Binder design against 8-oxo-dGTP diphosphatase

The target was 8-oxo-dGTP diphosphatase from Pseudonocardiaceae.

Target sequence: MTTYTADLVVLAPRGGVPNLLLIERGKNPFANRWALPGGKVDSGETFTQAALRELVEETGVRVGYSALRRVGMYDEYGRDPRGRYVSTAFLVVLGEMPTAVAGDDAADVRWVPVTELDPVELDRLAFDHGRIVSDALAAWQVERAYLPHLGALITAVA

Starting minibinder sequence: SKEAEKIAYDAILSVLKELGNLQLQINMFLAVFHHAKNDKEKSITSKLFGRALKVVAKSEEEKEEILSQLRETYIDDPEFMKIFEETLN

Predicted starting complex, target first:
Amino acid sequence: MTTYTADLVVLAPRGGVPNLLLIERGKNPFANRWALPGGKVDSGETFTQAALRELVEETGVRVGYSALRRVGMYDEYGRDPRGRYVSTAFLVVLGEMPTAVAGDDAADVRWVPVTELDPVELDRLAFDHGRIVSDALAAWQVERAYLPHLGALITAVA
Amino acid sequence: SKEAEKIAYDAILSVLKELGNLQLQINMFLAVFHHAKNDKEKSITSKLFGRALKVVAKSEEEKEEILSQLRETYIDDPEFMKIFEETLN
Repeated sequence: MTTYTADLVVLAPRGGVPNLLLIERGKNPFANRWALPGGKVDSGETFTQAALRELVEETGVRVGYSALRRVGMYDEYGRDPRGRYVSTAFLVVLGEMPTAVAGDDAADVRWVPVTELDPVELDRLAFDHGRIVSDALAAWQVERAYLPHLGALITAVA
Repeated sequence: SKEAEKIAYDAILSVLKELGNLQLQINMFLAVFHHAKNDKEKSITSKLFGRALKVVAKSEEEKEEILSQLRETYIDDPEFMKIFEETLN
């Protein structure tokens, strides 16, 4: 039986530096390790619905559907010691840093500057979340490369 | 203007072709849409990206994947989803 999850890479600025939202896991596997907010997709939910619900439940952060961008699907065998787990990961880039408060199953929550997330720190995240973060940051760099130019062109049409 | 619209469309299409990856293409649309400052910019973004995605989608399966992701994302903005669907089809 395959278990489906949704996980979110949420970025927000502090002092011009992007920060990543992380939760501290309260349960095994990986208890006391930092992880992306996320969790199981409930019966009748889409991955997007699960992502938005889990973000609020674990961190109190609420975002709209239009804020989510898919990063990819993570289905490597053995990525979760509990069994066959497949995650859809999302990227959220916020304009300001909201207050986050640990809730539900999370023991703690914090914003971590991405400048502190070298490969060693990424490898310390639960599951394969270090790879998910790396992929999301790469996707975000692609957006940053083109967005100012395309945005300006759209404004010129308007 | 008609010339400004052509310039924007050509740039969008060029970027989508350079990306070459469906998920990056969808995400680029959403990034520009989210960046838009008002409804007029959102409308223009939806129209021009719908046209460009129609060109770069490699199959009916890719078009359906685009629509599936955008329907979930646009729950709060059905007006712009309609514009996008009209231009994609």

All structures and effects on binding described here were computed, and none was measured in an experiment.

The first variant carried the binder mutations E5M and M28F. E5, in helix 1, had only grazed the target's V157, while M28, in helix 2, lay against the target's E143, Y146 and L150. The variant looked like a much worse binder than the starting design in the predictions. M5 settled against V157, but F28 lost E143, and the binder's V15 and V32 both came off L150. A rigid ring may have crowded a site that suited flexible methionine, although E5M could have contributed.

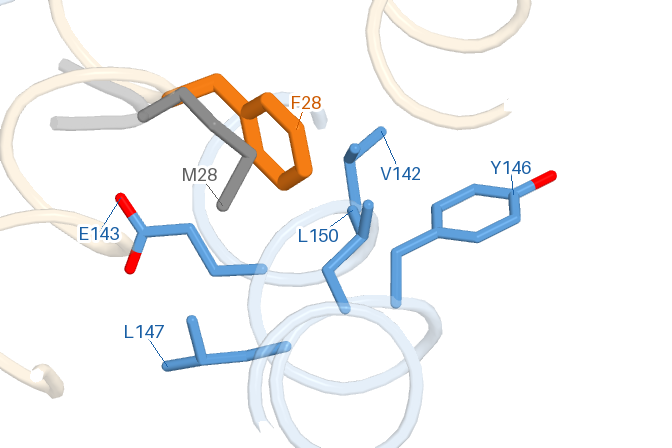
M28F near the target's V142, E143, Y146, L147 and L150, with the old side chain gray, the new one orange and target residues blue. Each close-up shows one of several predicted models, with close polar atoms joined by dashes; a bond that most other predictions lack is treated as absent in the text.

The next variant combined N27D and M28L in helix 2. N27 had rested on the target's R69 and hydrogen-bonded to the backbone of its R70, and M28 had touched its E143, Y146 and L150. Under these mutations, predicted affinity went down. D27 left both arginines for the target's A139, and L28 traded E143 for V142. Aspartate lacks the side-chain amide that lets asparagine donate a hydrogen bond, which may have loosened this part of the helix.

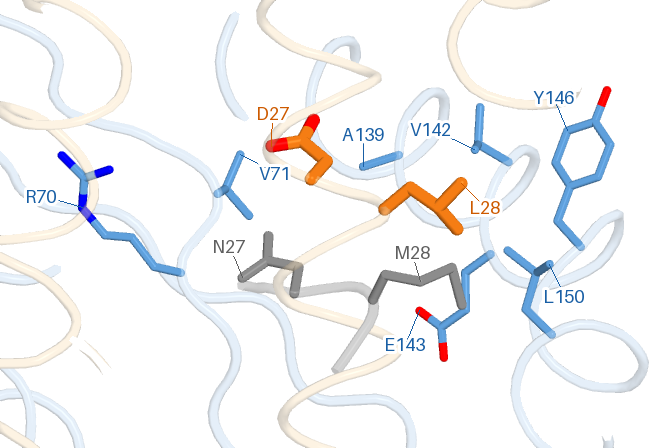
N27D and M28L with the target's R70, V71, A139, V142, E143, Y146 and L150.

V32W and T73P followed. V32, in helix 2, had touched the target's L147 and L150, and T73, in helix 4, had formed a backbone-to-backbone hydrogen bond with its S66. The pair was predicted to be unfavorable for binding. W32 reached further, to the target's G151 and I154, but the binder's M28 lost L150. P73 still touched S66, without the hydrogen bond. Either the bulk of tryptophan or the backbone constraints of proline could have been responsible.

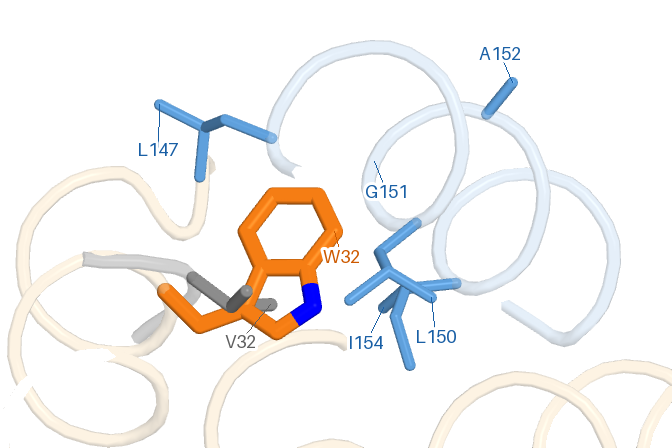
V32W with the target's L147, L150, G151, A152 and I154.

H34D and K40E each introduced an acid. H34, in helix 2, had only brushed the target's S66, R69 and V93, and K40, in helix 3, lay against its A158. Modeled binding was improved, and this variant became the running best. D34 formed a salt bridge with R69, while E40 kept the contact with A158. Pairing a carboxylate with arginine was a plausible source of the gain, but the charge reversal at position 40 may have mattered too.

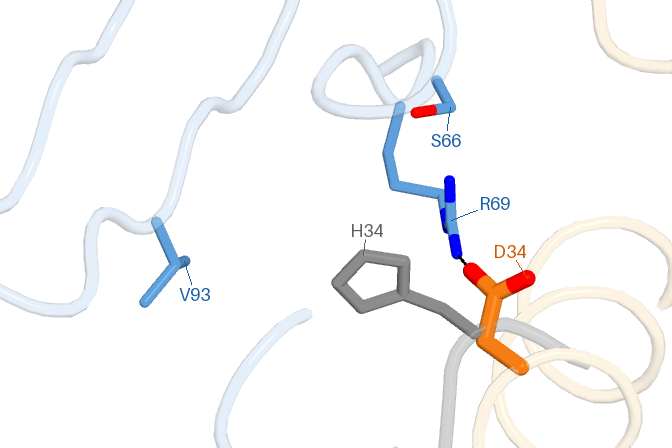
H34D with the target's S66, R69 and V93.

On this new background, N27D was paired with E41D. N27 had held the target's R69 and R70, while E41, in helix 3, had touched its I154 and T155 and hydrogen-bonded to T155. With these mutations, the binder was predicted to grip the target far worse. D27 stayed on R69 but again lacked the bond to the R70 backbone. D41 kept its hydrogen bond but no longer packed against T155, suggesting that glutamate's extra methylene was useful alongside asparagine's amide.

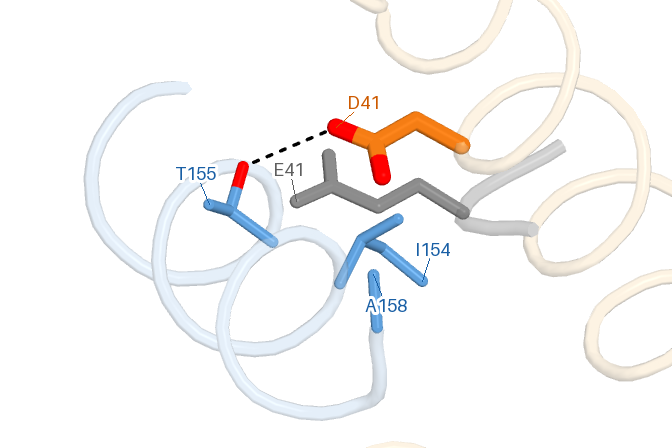
E41D with the target's I154, T155 and A158.

N27Q lengthened the amide that met the target's R69 and R70, and K37R changed a loop residue that scarcely reached its T155. The computed effect on binding was strongly unfavorable. R37 remained peripheral. Q27 preserved the hydrogen bond to R70 but lost R69, and the binder's Q23 and L30 also left these arginines. An amide alone was apparently not enough at position 27, where length probably mattered as well.

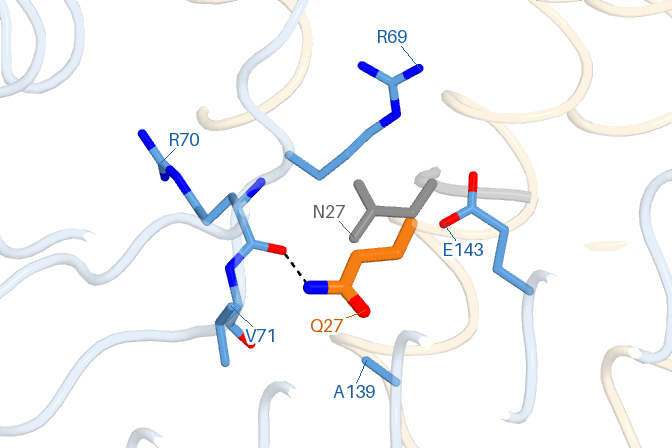
N27Q with the target's R69, R70, V71, A139 and E143.

E40Q and E72K each removed an acid. E40 had touched the target's A158. E72, in helix 4, had hydrogen-bonded to the target's T46 and T48 and, in this background, formed a salt bridge with its R70. In the models, the variant looked like a far worse binder than the running best. Q40 stayed on A158, whereas K72 moved to the target's M73 and a salt bridge with its D75. Losing the glutamate's polar network may have been costly, but the neutralized charge at position 40 could not be excluded as a cause.

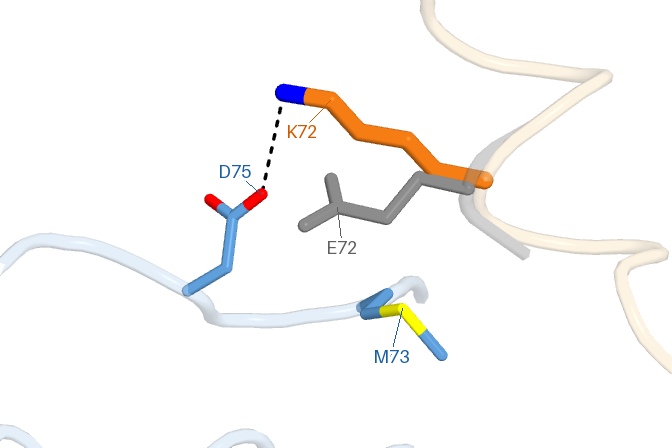
E72K with the target's M73 and D75, the old binder laid onto the new pose.

Next came I7K and Y74L. I7, in helix 1, by now made only a glancing contact with the target's L153, and Y74, in helix 4, had no consistent partner on the target. Under these mutations, predicted affinity went up, and both were carried into the running best. K7 lay against L153, and L74 lightly touched the target's S66. The binder's T73 regained its backbone bond to S66, and its A31 met the target's R69 and E143. Lysine's hydrocarbon stem can cover a leucine while its charge stays in water, which may have helped. The salt bridge from the binder's D34 disappeared, so it was apparently dispensable.

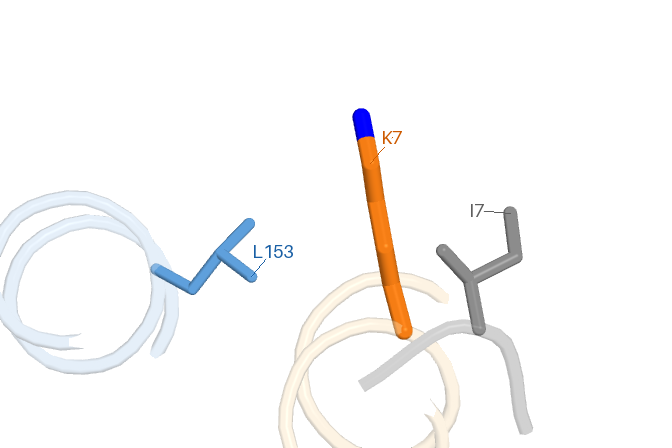
I7K with the target's L153.

I12L and E72M were then tried together. I12, in helix 1, had barely reached the target's L150 and I154, while E72 hydrogen-bonded to its T46 and T48 and now also touched its Y65. The pair was predicted to be highly unfavorable for binding. L12 touched L150, but the binder shifted, placing M72 against the target's Y4, F47, M73 and V86 and pulling the binder's Q23 and N27 off the arginines. Methionine could not reproduce the hydrogen bonds to the threonines, which had probably helped fix the pose.

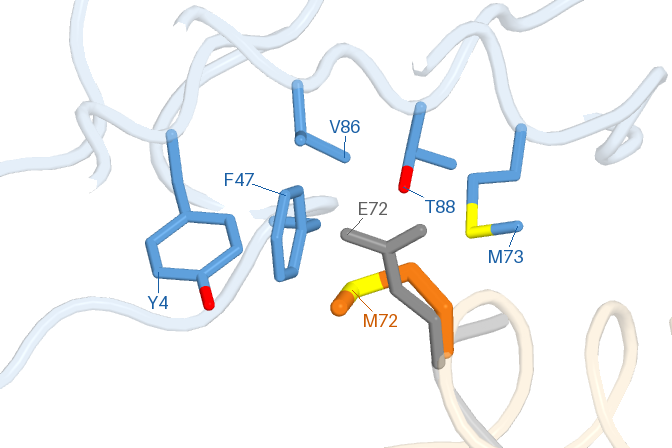
E72M with the target's Y4, F47, M73, V86 and T88, the old binder laid onto the new pose.

Another variant combined I44L with E72F. I44, in helix 3, had nestled against the target's I154, V157 and A158, and E72 had engaged its T46, T48 and Y65. Modeled binding was impaired. L44 lost A158, and the binder shifted again, with F72 lying on the target's Y4, F47, M73, V86, S87 and T88. This broad new patch evidently did not make up for the contacts lost at the threonines, the arginines and A158.

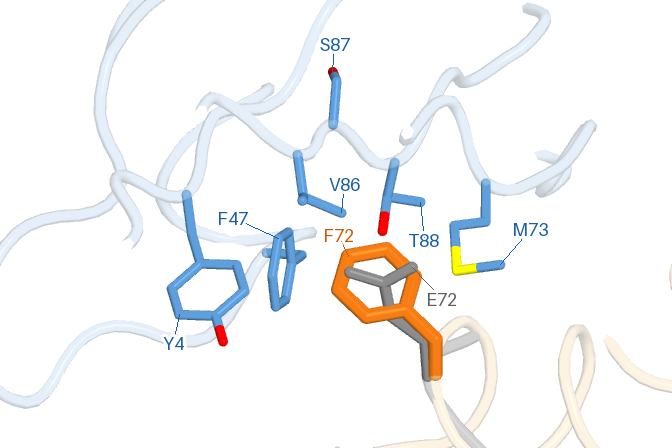
E72F with the target's Y4, F47, M73, V86, S87 and T88, the old binder laid onto the new pose.

L48F and L74V changed two peripheral residues. L48, in helix 3, had grazed the target's I154, and L74 its S66. With these mutations, the binder was expected to grip the target worse. F48 only skimmed the target's I154 and V157, and V74 had no lasting contact. Some packing was lost elsewhere, while the binder's D34 recovered its salt bridge. These mixed changes did not clearly explain the outcome.

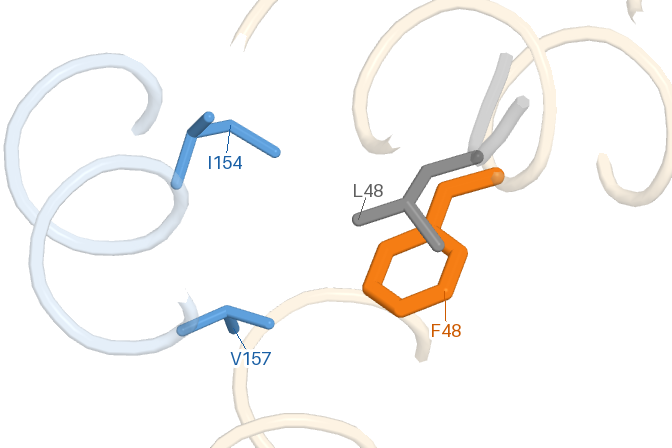
L48F with the target's I154 and V157.

L30I and E72D were both chemically conservative. L30, in helix 2, had rested on the target's R69, and E72 on its T46, T48 and Y65. The predicted effect on binding was strongly unfavorable. I30 moved to the target's R70, the binder's A31 lost R69, and D72 touched the target's M73 instead of the threonines. Aspartate may have been too short to hold them, and isoleucine's branching may have disturbed the fit at R69.

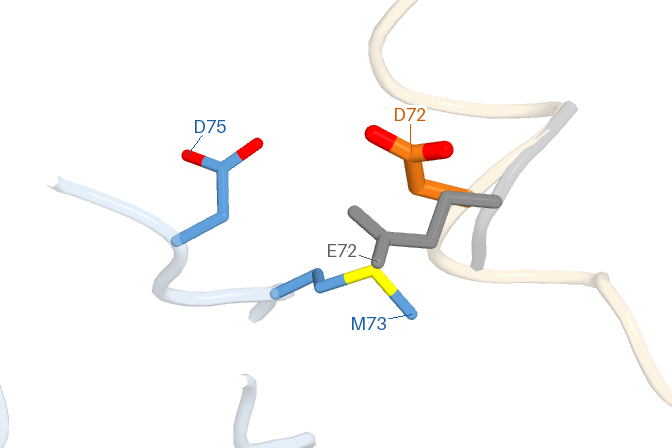
E72D with the target's M73 and D75, the old binder laid onto the new pose.

E72K returned, this time with K7R. K7 had lain against the target's L153, and E72 had held its T46, T48 and Y65. The variant looked like neither a better nor a worse binder than the running best in the predictions. R7 barely reached L153, and K72 again met the target's M73 and D75. The binder's Q23 and N27 left the arginines, while its L19 and L24 found the target's V142. These new contacts and the D75 salt bridge may have compensated. Since the background and partner mutation both differed, the earlier large loss could not be assigned to E72K alone.

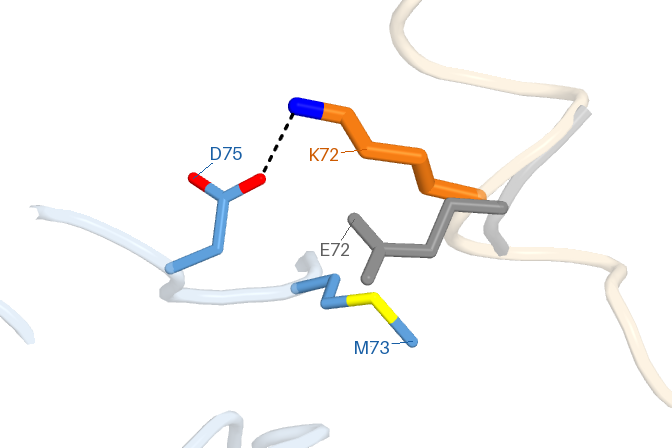
E72K with the target's M73 and D75, the old binder laid onto the new pose.

D34P and E41K followed. D34 was only lightly touching the target's S66 and V93, whereas E41 lay against its I154 and T155 and hydrogen-bonded to T155. Under these mutations, predicted affinity went down. P34 made no stable contact. K41 touched the target's T155 and A158 without the hydrogen bond, and the binder's I44 lost I154 and A158. The charge reversal may have unseated helix 3, and proline may have strained helix 2.

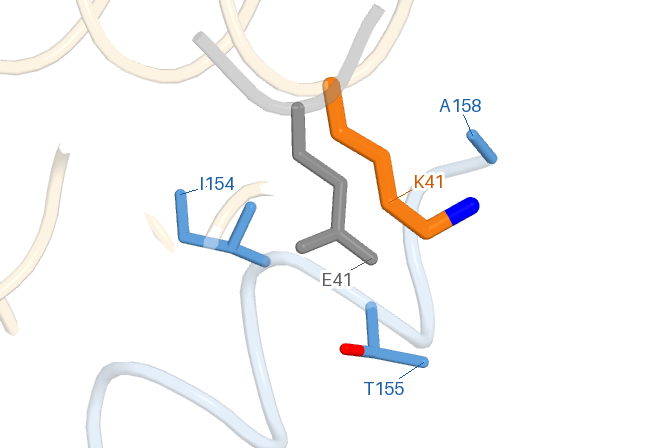
E41K with the target's I154, T155 and A158.

V15I was paired with Q23H. V15, in helix 1, had touched the target's Y146 and L150, and Q23, in helix 2, its R70. The pair was predicted to be unfavorable for binding. I15 kept both partners, but H23 moved to the target's D135, and the binder's N27 lost R69 and R70. Weaker anchoring at the arginines was a possible cause, though isoleucine's extra bulk could also have played a part.

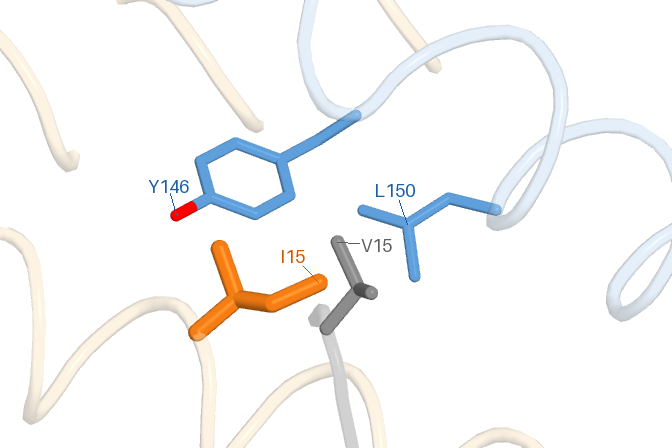
V15I with the target's Y146 and L150.

The best design overall carried I7K, H34D, K40E and Y74L. It was predicted to bind far better than the starting design, with a confidently modeled interface.

Final sequence: SKEAEKKAYDAILSVLKELGNLQLQINMFLAVFDHAKNDEEKSITSKLFGRALKVVAKSEEEKEEILSQLRETLIDDPEFMKIFEETLN

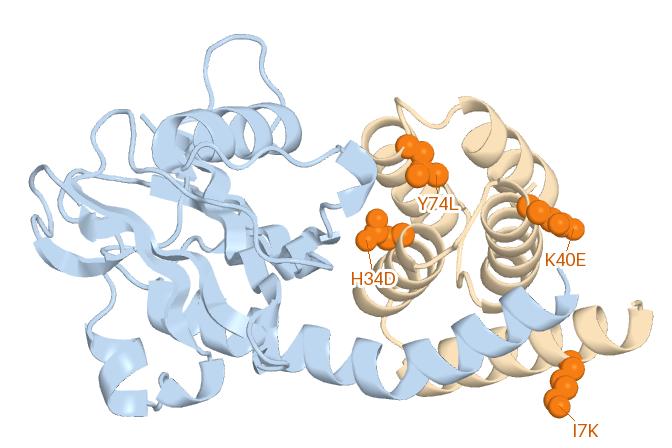
The final complex, with the target pale blue, the binder pale orange and side chains that differ from the start as orange spheres.

The predictions favored a binder that covered the target's helical surface from Y146 to A158 with moderately sized nonpolar side chains: V15, M28 and V32 around L150, A4 and A8 at V157 and L153, and I44 against I154, V157 and A158. Polar residues completed this surface, with the binder's E18 bonding to Y146 and E41 to T155. At the target's R69 and R70, the favored binder residues were Q23, L30 and especially N27, with its short amide. The binder's E72 supplied a long carboxylate for the target's T46 and T48, and its T73 a backbone bond to S66. At the edges, the models preferred D34 with E40, and K7 with L74.

Because mutations came in pairs, each preference remained an inference. The predictions argued against large aromatics at binder positions 28 and 32, prolines at 34 and 73, replacing N27 or E41, and shorter or nonpolar side chains at 72. Lysine at 72 broke even in only one of its two settings. Extra contacts at a mutated residue generally did not pay when established ones were lost elsewhere.